# Mutating an antibody Fv against a phage VRR-NUC domain protein

The target, a VRR-NUC domain-containing protein from unclassified Caudoviricetes: MTPEGKVKKFIDKYMAEHFPEAWKYNPPGGAFGKAGVPDKFFLYKGVLIAIEAKAEDGKPTKLQLRNLQQLKEQGAIAAIVKGENLERMDQIRKAVKELLVKRGVETW

The starting antibody Fv: VH: QVQLQQSGPELVKPGVSVKISCKASGYTFTDHIMYWVKQRPGQGLEWIGWIRTRYGRTKYNEKFKGKATLTADTSSSTASMQLSSLTSEDSAVYFCARFDYFALEYWGQGTSVTVSS VL: DIVLTQSPASLAVSLGQRATISCRASESVDDLLETYMNWYQQKPGQPPKLLIYRTSYLDSGIPARFSGSGSRTDFTLTINPVEADDVATYYCQQSDSSPRTFGSGTKLEIK

Here is the predicted structure of the unmutated complex.
């Protein structure tokens, strides 16, 4: 498994634990998918979560950054997760809760 | 209120191991990452690693792999660090600290380890 | 490893004046979506105390005379005005990359 693939599995495991009800979509990559879209989307109680996975030493492309910034501007929780960064995943989970509270949606 | 209570000072001989404990209270122990940080006099602060206390998942600074082993006991809300094969380079104050989403908000009081020949 | 180099290593400032502490990262510690630089104060015999997180947000209970700024690789902690209680060593810290690292430290004294 590639280093980035390990990060993707780490993200899946975290999201399955904390957001088991979330709708999940992994856009196809490479030449067969749209360029620069995030690796993983989760929809939880109306909150779109978009995550770009990177190996510890990886950097997002300009197109990946543009897509993430546009998603954030439209109200999504958009993040880059570099390595098996549990801190970042906890930050994402906190951001989801804060947004749900702001919208008056019942949370955990 | 969140508290992190560390075990007392250790004076040990080279070559042995020591285990430092960090007892947490005032929050749900399994919901947070616990960092361990080393501070030698005059050398600042070094991250040793962290542990996700729910499942014992760990991440180490490569410098400390083989030196430090992080564990957690959820029944007693206690995180522990074992330091092995001690040398004078291991003489330091060691802190546990709870990571609070962006930063280390809550710190233990520190445990002094002195390795003397 | 991301190396955080603080300058100056020590600083003497008169009461009521401004203190400025720099932290330079060997690689960027923000990713255009989030910033990962934090600042801690440490007095002798005590653990570090969080002052500022995410570059510029004051932790609860920290006086407004502390402020943080910066982006990418260059970050600044400002204390204005300096008070006697501010005698301590100050550390920057990044949580962007593994290993997590702290700055070299800056000792603040009153002259």

The site centred on the target's helical stretch from Leu86 to Lys94, flanked by other helices, a strand carrying Ala79 and Ile80, and loop residues Glu56 and Glu84. Numbering runs sequentially along each chain.

Every structure and every gain or loss described here was computed, not measured. Each trial mutated the best design so far, called the parent.

## Trial 1: light-chain p.Ser97Phe

Light-chain Ser97, in CDR-L3, hydrogen-bonded to target Lys82. With phenylalanine there, the design ranked far worse. No reliable complex emerged; the bulky ring may not have fitted this polar edge.

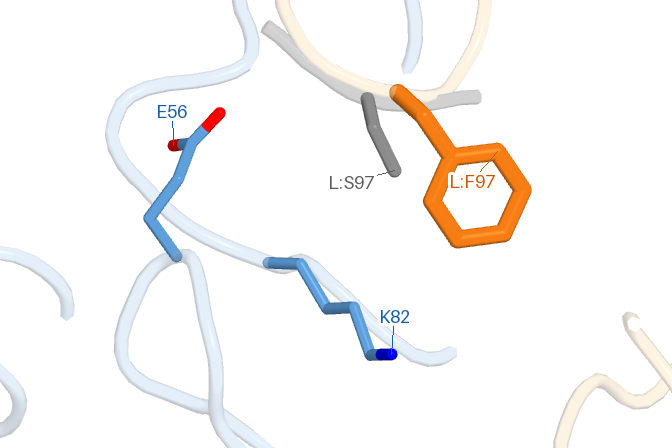
Light-chain p.Ser97Phe near target Glu56 and Lys82, with the old side chain gray, the new one orange and target residues blue. The close-ups each come from a single predicted structure, whose polar contacts are dashed; some don't hold up in repeat predictions, and the text doesn't count them.

## Trial 2: heavy-chain p.Ile33Thr + p.Arg57Lys, light-chain p.Leu33Val

Heavy-chain Ile33 lay against target Leu86 and Glu87, while heavy-chain Arg57 paired with Glu84. Light-chain Leu33 covered target Leu68, Gln69, Ala79 and Ile80. Predicted affinity fell steeply, and the binding mode became uncertain. The smaller side chains perhaps loosened the packing, but none could be blamed individually.

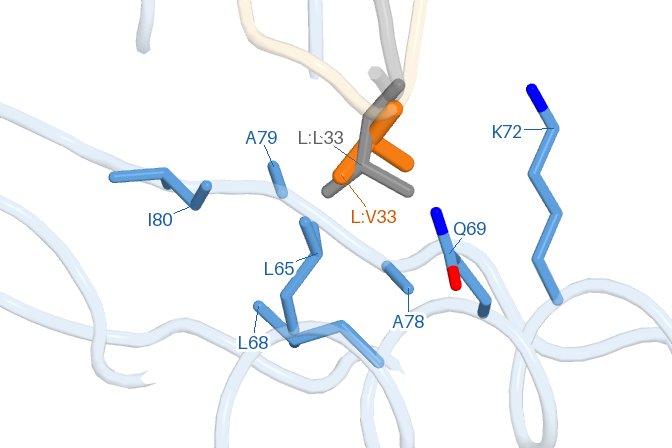
Light-chain p.Leu33Val beside target Leu68, Gln69, Ala79 and Ile80.

## Trial 3: light-chain p.Tyr36Phe + p.Ser95Asp + p.Ser97Arg

Light-chain Tyr36 hydrogen-bonded to target Arg88, Ser95 grazed target Asn85 and Arg88, and Ser97 bonded to target Lys82. The variant scored far below the parent and had no dependable pose. Losing the tyrosine hydroxyl or placing arginine near a lysine could have contributed.

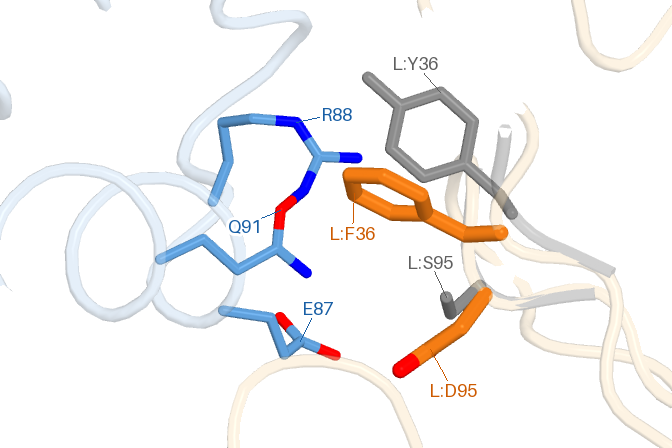
Light-chain p.Tyr36Phe + p.Ser95Asp, overlaid on the parent's pose near target Glu87, Arg88 and Gln91.

## Trial 4: light-chain p.Ser95Thr

Light-chain Ser95, only just within reach of target Asn85 and Arg88, gained a methyl group. Computed binding went up, and this variant became the parent. Threonine merely brushed Asn85, so contacts did not explain the gain; it may have steadied CDR-L3.

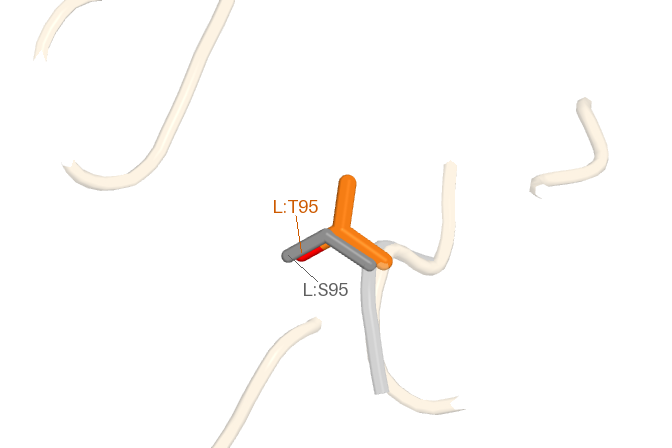
Light-chain p.Ser95Thr, with no target residue close enough to draw.

## Trial 5: heavy-chain p.Arg52Tyr

In CDR-H2, heavy-chain Arg52 rested on target Leu86 and formed a salt bridge with Asp90. The substitution ranked much lower. Tyrosine kept Leu86 and bonded to target His18, but left Asp90, a likely cost. Light-chain hydrogen bonds to target Lys82 and Glu56 also disappeared.

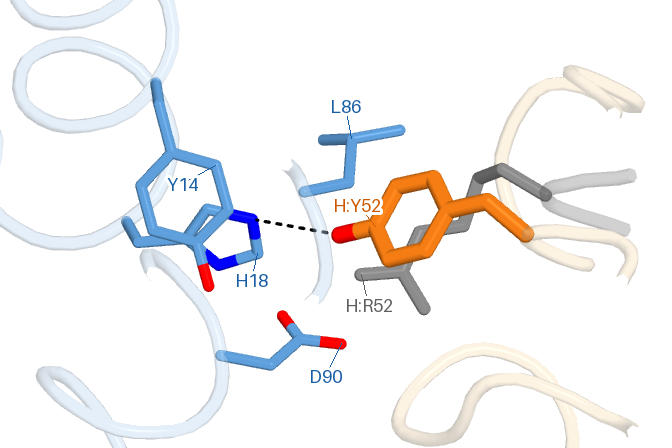
Heavy-chain p.Arg52Tyr among target Tyr14, His18, Leu86 and Asp90.

## Trial 6: light-chain p.Leu33Val + p.Tyr36Leu + p.Ser98Asn

Light-chain Leu33 sat on the patch around target Ala79, Tyr36 held target Arg88, and the Ser98 backbone bonded to target Glu56. Computed binding dropped sharply. Without a trustworthy model, weaker packing by the shortened CDR-L1 side chains remained a guess.

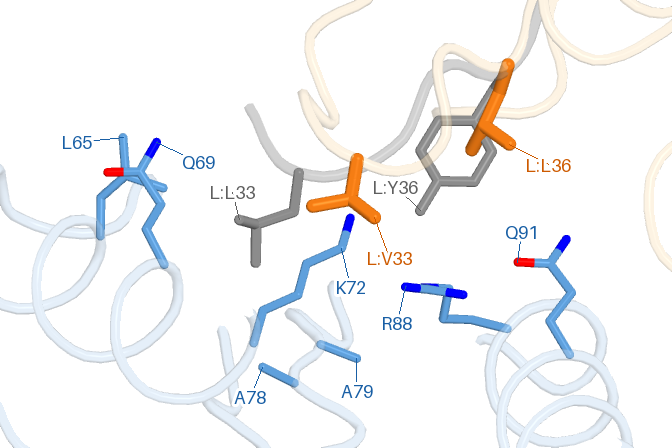
Light-chain p.Leu33Val + p.Tyr36Leu, overlaid on the parent's pose near target Ala79 and Arg88.

## Trial 7: heavy-chain p.Tyr101Ile

Heavy-chain Tyr101, in CDR-H3, lay across target Asp90, Gln91 and Lys94, its backbone bonded to Gln91. The isoleucine variant ranked worse. It retained those contacts, suggesting that a flat ring covered the helix better than a branched chain.

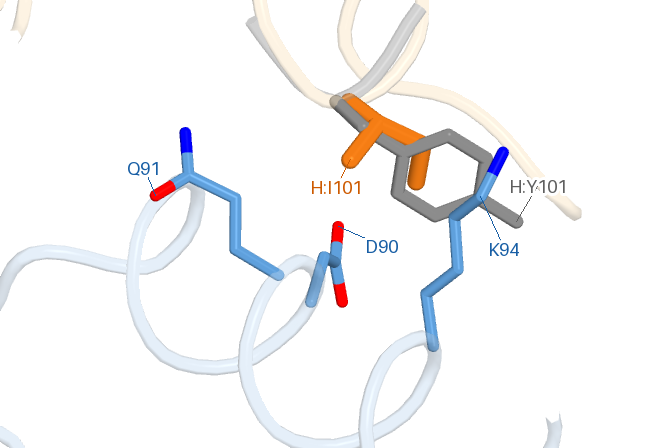
Heavy-chain p.Tyr101Ile against target Asp90, Gln91 and Lys94.

## Trial 8: heavy-chain p.Phe102Tyr, light-chain p.Tyr36Lys + p.Arg100Asn

Heavy-chain Phe102 leaned on target Gln91, light-chain Tyr36 held target Arg88, and light-chain Arg100 paired with target Glu87. Together the mutations scored well below the parent. In a shifted pose, the new tyrosine reached target Lys94 and Glu98, but the lysine found no stable partner and the asparagine hardly met Glu87. The central losses probably outweighed the peripheral gains.

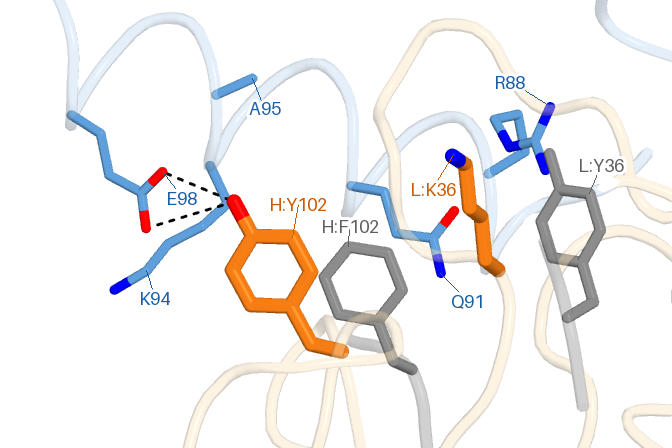
Heavy-chain p.Phe102Tyr and light-chain p.Tyr36Lys near target Arg88, Gln91, Lys94 and Glu98.

## Trial 9: heavy-chain p.Phe99Arg

The ring of heavy-chain Phe99 packed against target Glu87. Predicted affinity fell a long way. Arginine formed salt bridges with target Glu87 and Asp90, while light-chain bonds to Lys82 and Glu56 vanished. Both acids already had arginine partners, so burying another charge may have cost more than it returned.

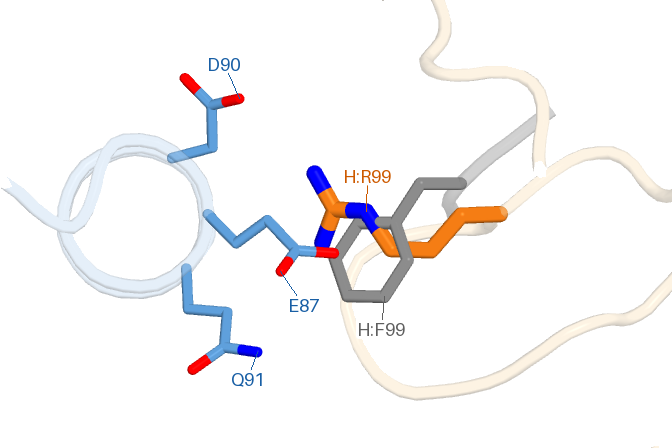
Heavy-chain p.Phe99Arg beside target Glu87, Asp90 and Gln91.

## Trial 10: heavy-chain p.Arg52Ile

Isoleucine replaced heavy-chain Arg52, the partner of target Leu86 and Asp90. This ranked far worse, with no credible placement on the target. A short hydrocarbon side chain could offer Asp90 no polar partner, which plausibly mattered.

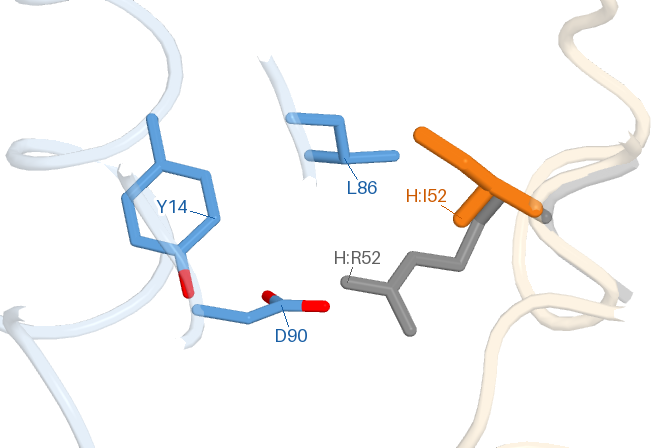
Heavy-chain p.Arg52Ile, overlaid on the parent's pose near target Tyr14, Leu86 and Asp90.

## Trial 11: light-chain p.Arg100His

Light-chain Arg100 supplied a salt bridge to target Glu87. With histidine, computed binding went down heavily. Shorter and mostly uncharged, it scarcely reached Glu87, and heavy-chain Ile33 and Tyr35 lost that residue too. The arginine seemed to anchor a network spanning both chains.

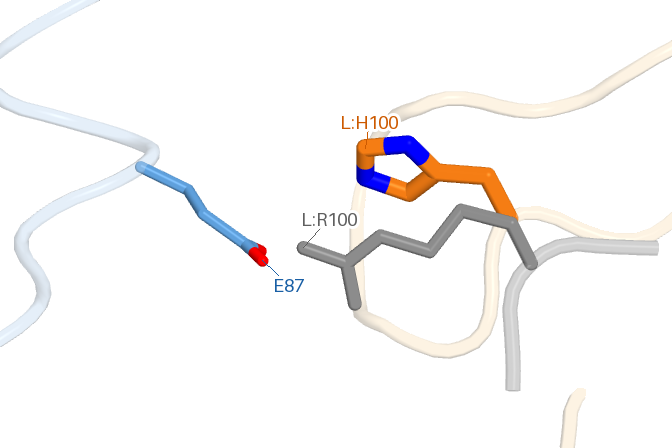
Light-chain p.Arg100His at target Glu87, with the parent overlaid on the new pose.

## Trial 12: heavy-chain p.Tyr101Ser

Heavy-chain Tyr101, which covered target Asp90, Gln91 and Lys94, was cut back to serine. The design ranked lower. The backbone bond to Gln91 survived but the packing did not, again pointing to the ring's value.

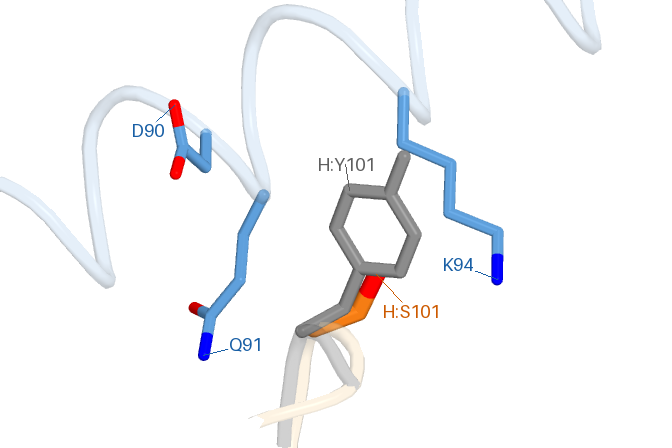
Heavy-chain p.Tyr101Ser facing target Asp90, Gln91 and Lys94.

## Trial 13: heavy-chain p.Tyr101Ile, light-chain p.Tyr36Arg + p.Asp96Ile

Heavy-chain Tyr101 lay on the central helix, light-chain Tyr36 held target Arg88, and light-chain Asp96 paired with target Lys82. Predicted affinity fell drastically, and no convincing complex formed. Beyond the heavy-chain mutation, already unfavorable alone, repulsion from Arg88 and a lost salt bridge were possible causes.

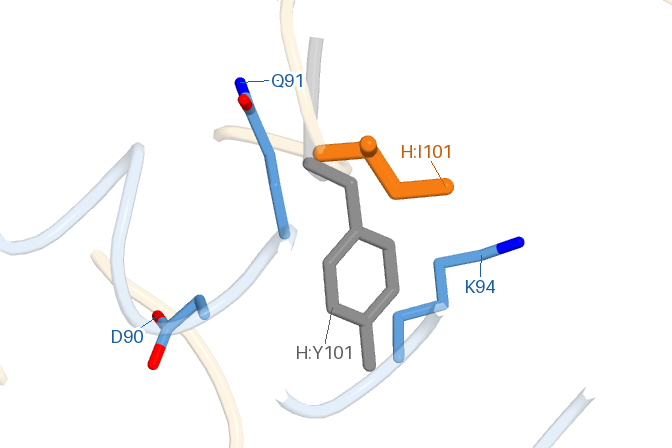
Heavy-chain p.Tyr101Ile, overlaid on the parent's pose at target Asp90, Gln91 and Lys94.

## Trial 14: heavy-chain p.Arg52Trp

Tryptophan took the place of heavy-chain Arg52, next to target Leu86 and Asp90. It scored far below the parent. The indole packed against target Phe10, Tyr14 and Leu86, but this extra hydrophobic contact apparently could not compensate for abandoning Asp90.

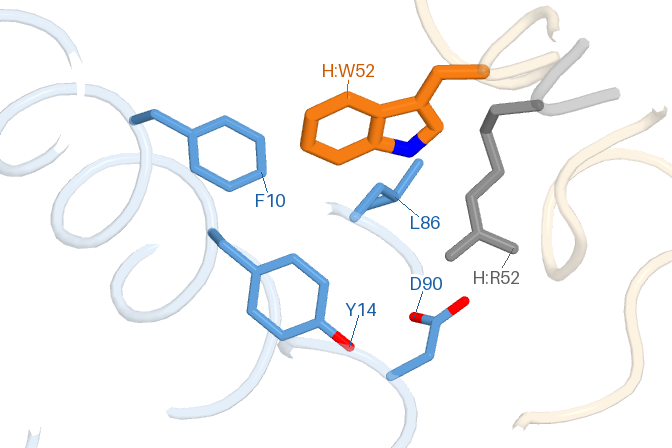
Heavy-chain p.Arg52Trp among target Phe10, Tyr14, Leu86 and Asp90.

## Trial 15: heavy-chain p.Thr53Ala

Heavy-chain Thr53, in CDR-H2, had no lasting contact with the target. Predicted affinity rose, and the mutation joined light-chain p.Ser95Thr in the parent. Alanine made no steady contact either, so any effect was presumably indirect, perhaps through loop shape.

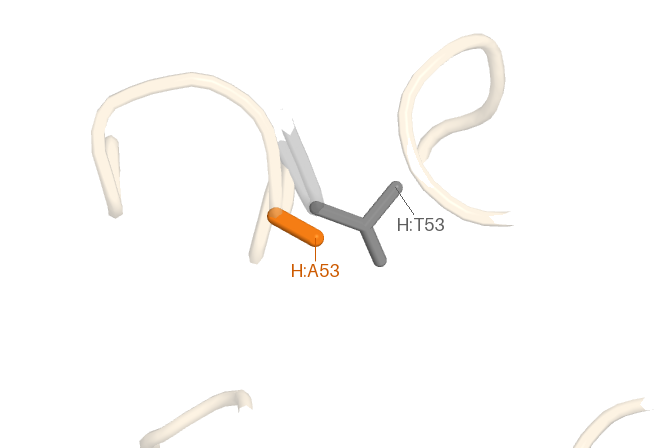
Heavy-chain p.Thr53Ala, with no target residue near enough to show.

## Trial 16: heavy-chain p.Arg52Tyr, light-chain p.Leu32Val + p.Ser97Val

Heavy-chain Arg52 engaged target Leu86 and Asp90, light-chain Leu32 skimmed target Leu65 and Gln69, and light-chain Ser97 bonded to target Lys82. The combination ranked better and became the parent.

The pose shifted. Heavy-chain Tyr52 packed on Leu86 and, unlike in trial 5, hydrogen-bonded to Asp90. Light-chain Val32 settled against target Leu68, Lys72, Ala78 and Ala79, with a backbone bond to Lys72, while Val97 made no steady contact. Heavy-chain Arg54 gained a salt bridge to target Glu17, and heavy-chain Tyr55 reached Tyr14 and His18. The new arrangement probably accommodated the tyrosine, but no single mutation could be credited.

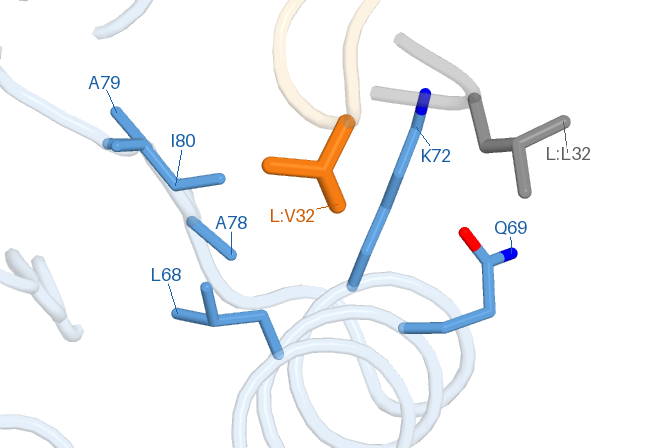
Light-chain p.Leu32Val near target Leu68, Lys72, Ala78 and Ala79, with the previous parent overlaid on the new pose.

## Trial 17: heavy-chain p.Tyr55Phe

Heavy-chain Tyr55 packed on target Tyr14, Glu17 and Leu86 and hydrogen-bonded to Glu17 and His18. Removing its hydroxyl sent computed binding far down. Phenylalanine kept Tyr14 and Leu86, but the hydrogen bonds went, as did the heavy-chain Arg54 salt bridge. The hydroxyl likely secured this edge of the interface.

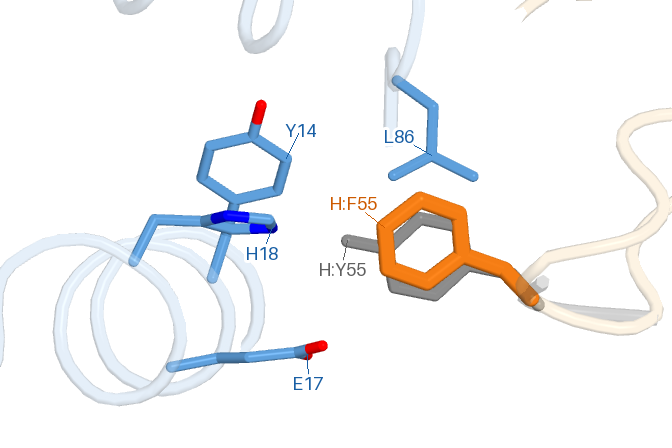
Heavy-chain p.Tyr55Phe beside target Tyr14, Glu17, His18 and Leu86.

## What this target wants from a binder

The best design came from trial 16 and carried heavy-chain p.Arg52Tyr + p.Thr53Ala and light-chain p.Leu32Val + p.Ser95Thr + p.Ser97Val. It ranked far better than the start, with a confidently predicted interface.

Its sequence: VH: QVQLQQSGPELVKPGVSVKISCKASGYTFTDHIMYWVKQRPGQGLEWIGWIYARYGRTKYNEKFKGKATLTADTSSSTASMQLSSLTSEDSAVYFCARFDYFALEYWGQGTSVTVSS VL: DIVLTQSPASLAVSLGQRATISCRASESVDDVLETYMNWYQQKPGQPPKLLIYRTSYLDSGIPARFSGSGSRTDFTLTINPVEADDVATYYCQQTDVSPRTFGSGTKLEIK

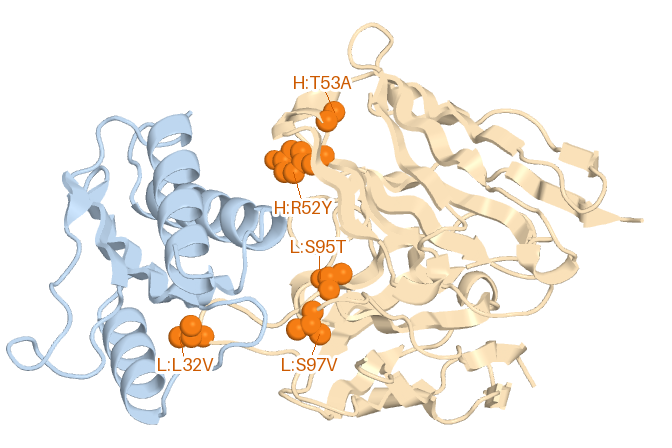
The whole final complex, with the target pale blue, the binder pale orange and the mutated side chains as orange spheres.

The predictions favored surrounding target Glu87 with a positive charge from light-chain Arg100, hydrogen bonds from heavy-chain Tyr35 and Trp50, and uncharged packing from heavy-chain Phe99. They favored a polar partner for target Asp90 at heavy-chain position 52: arginine in the original pose, or tyrosine alongside the light-chain valines. Heavy-chain Tyr55 was best left with its hydroxyl for target Glu17 and His18, and heavy-chain Tyr101 with its ring over Asp90 and Lys94.

In the final model, light-chain Val32 and Leu33 supplied aliphatic packing around target Ala79, while light-chain Tyr36, Asp31 and Asp96 offered target Arg88 hydrogen bonding and negative charge. Designs replacing Tyr36 all ranked much lower, though it was never mutated alone.

The predictions argued against extra charge at heavy-chain position 99, a bulky residue at light-chain position 97, and trading central polar contacts for hydrophobic ones. They also favored small changes just outside the contact surface, at light-chain position 95 and heavy-chain position 53.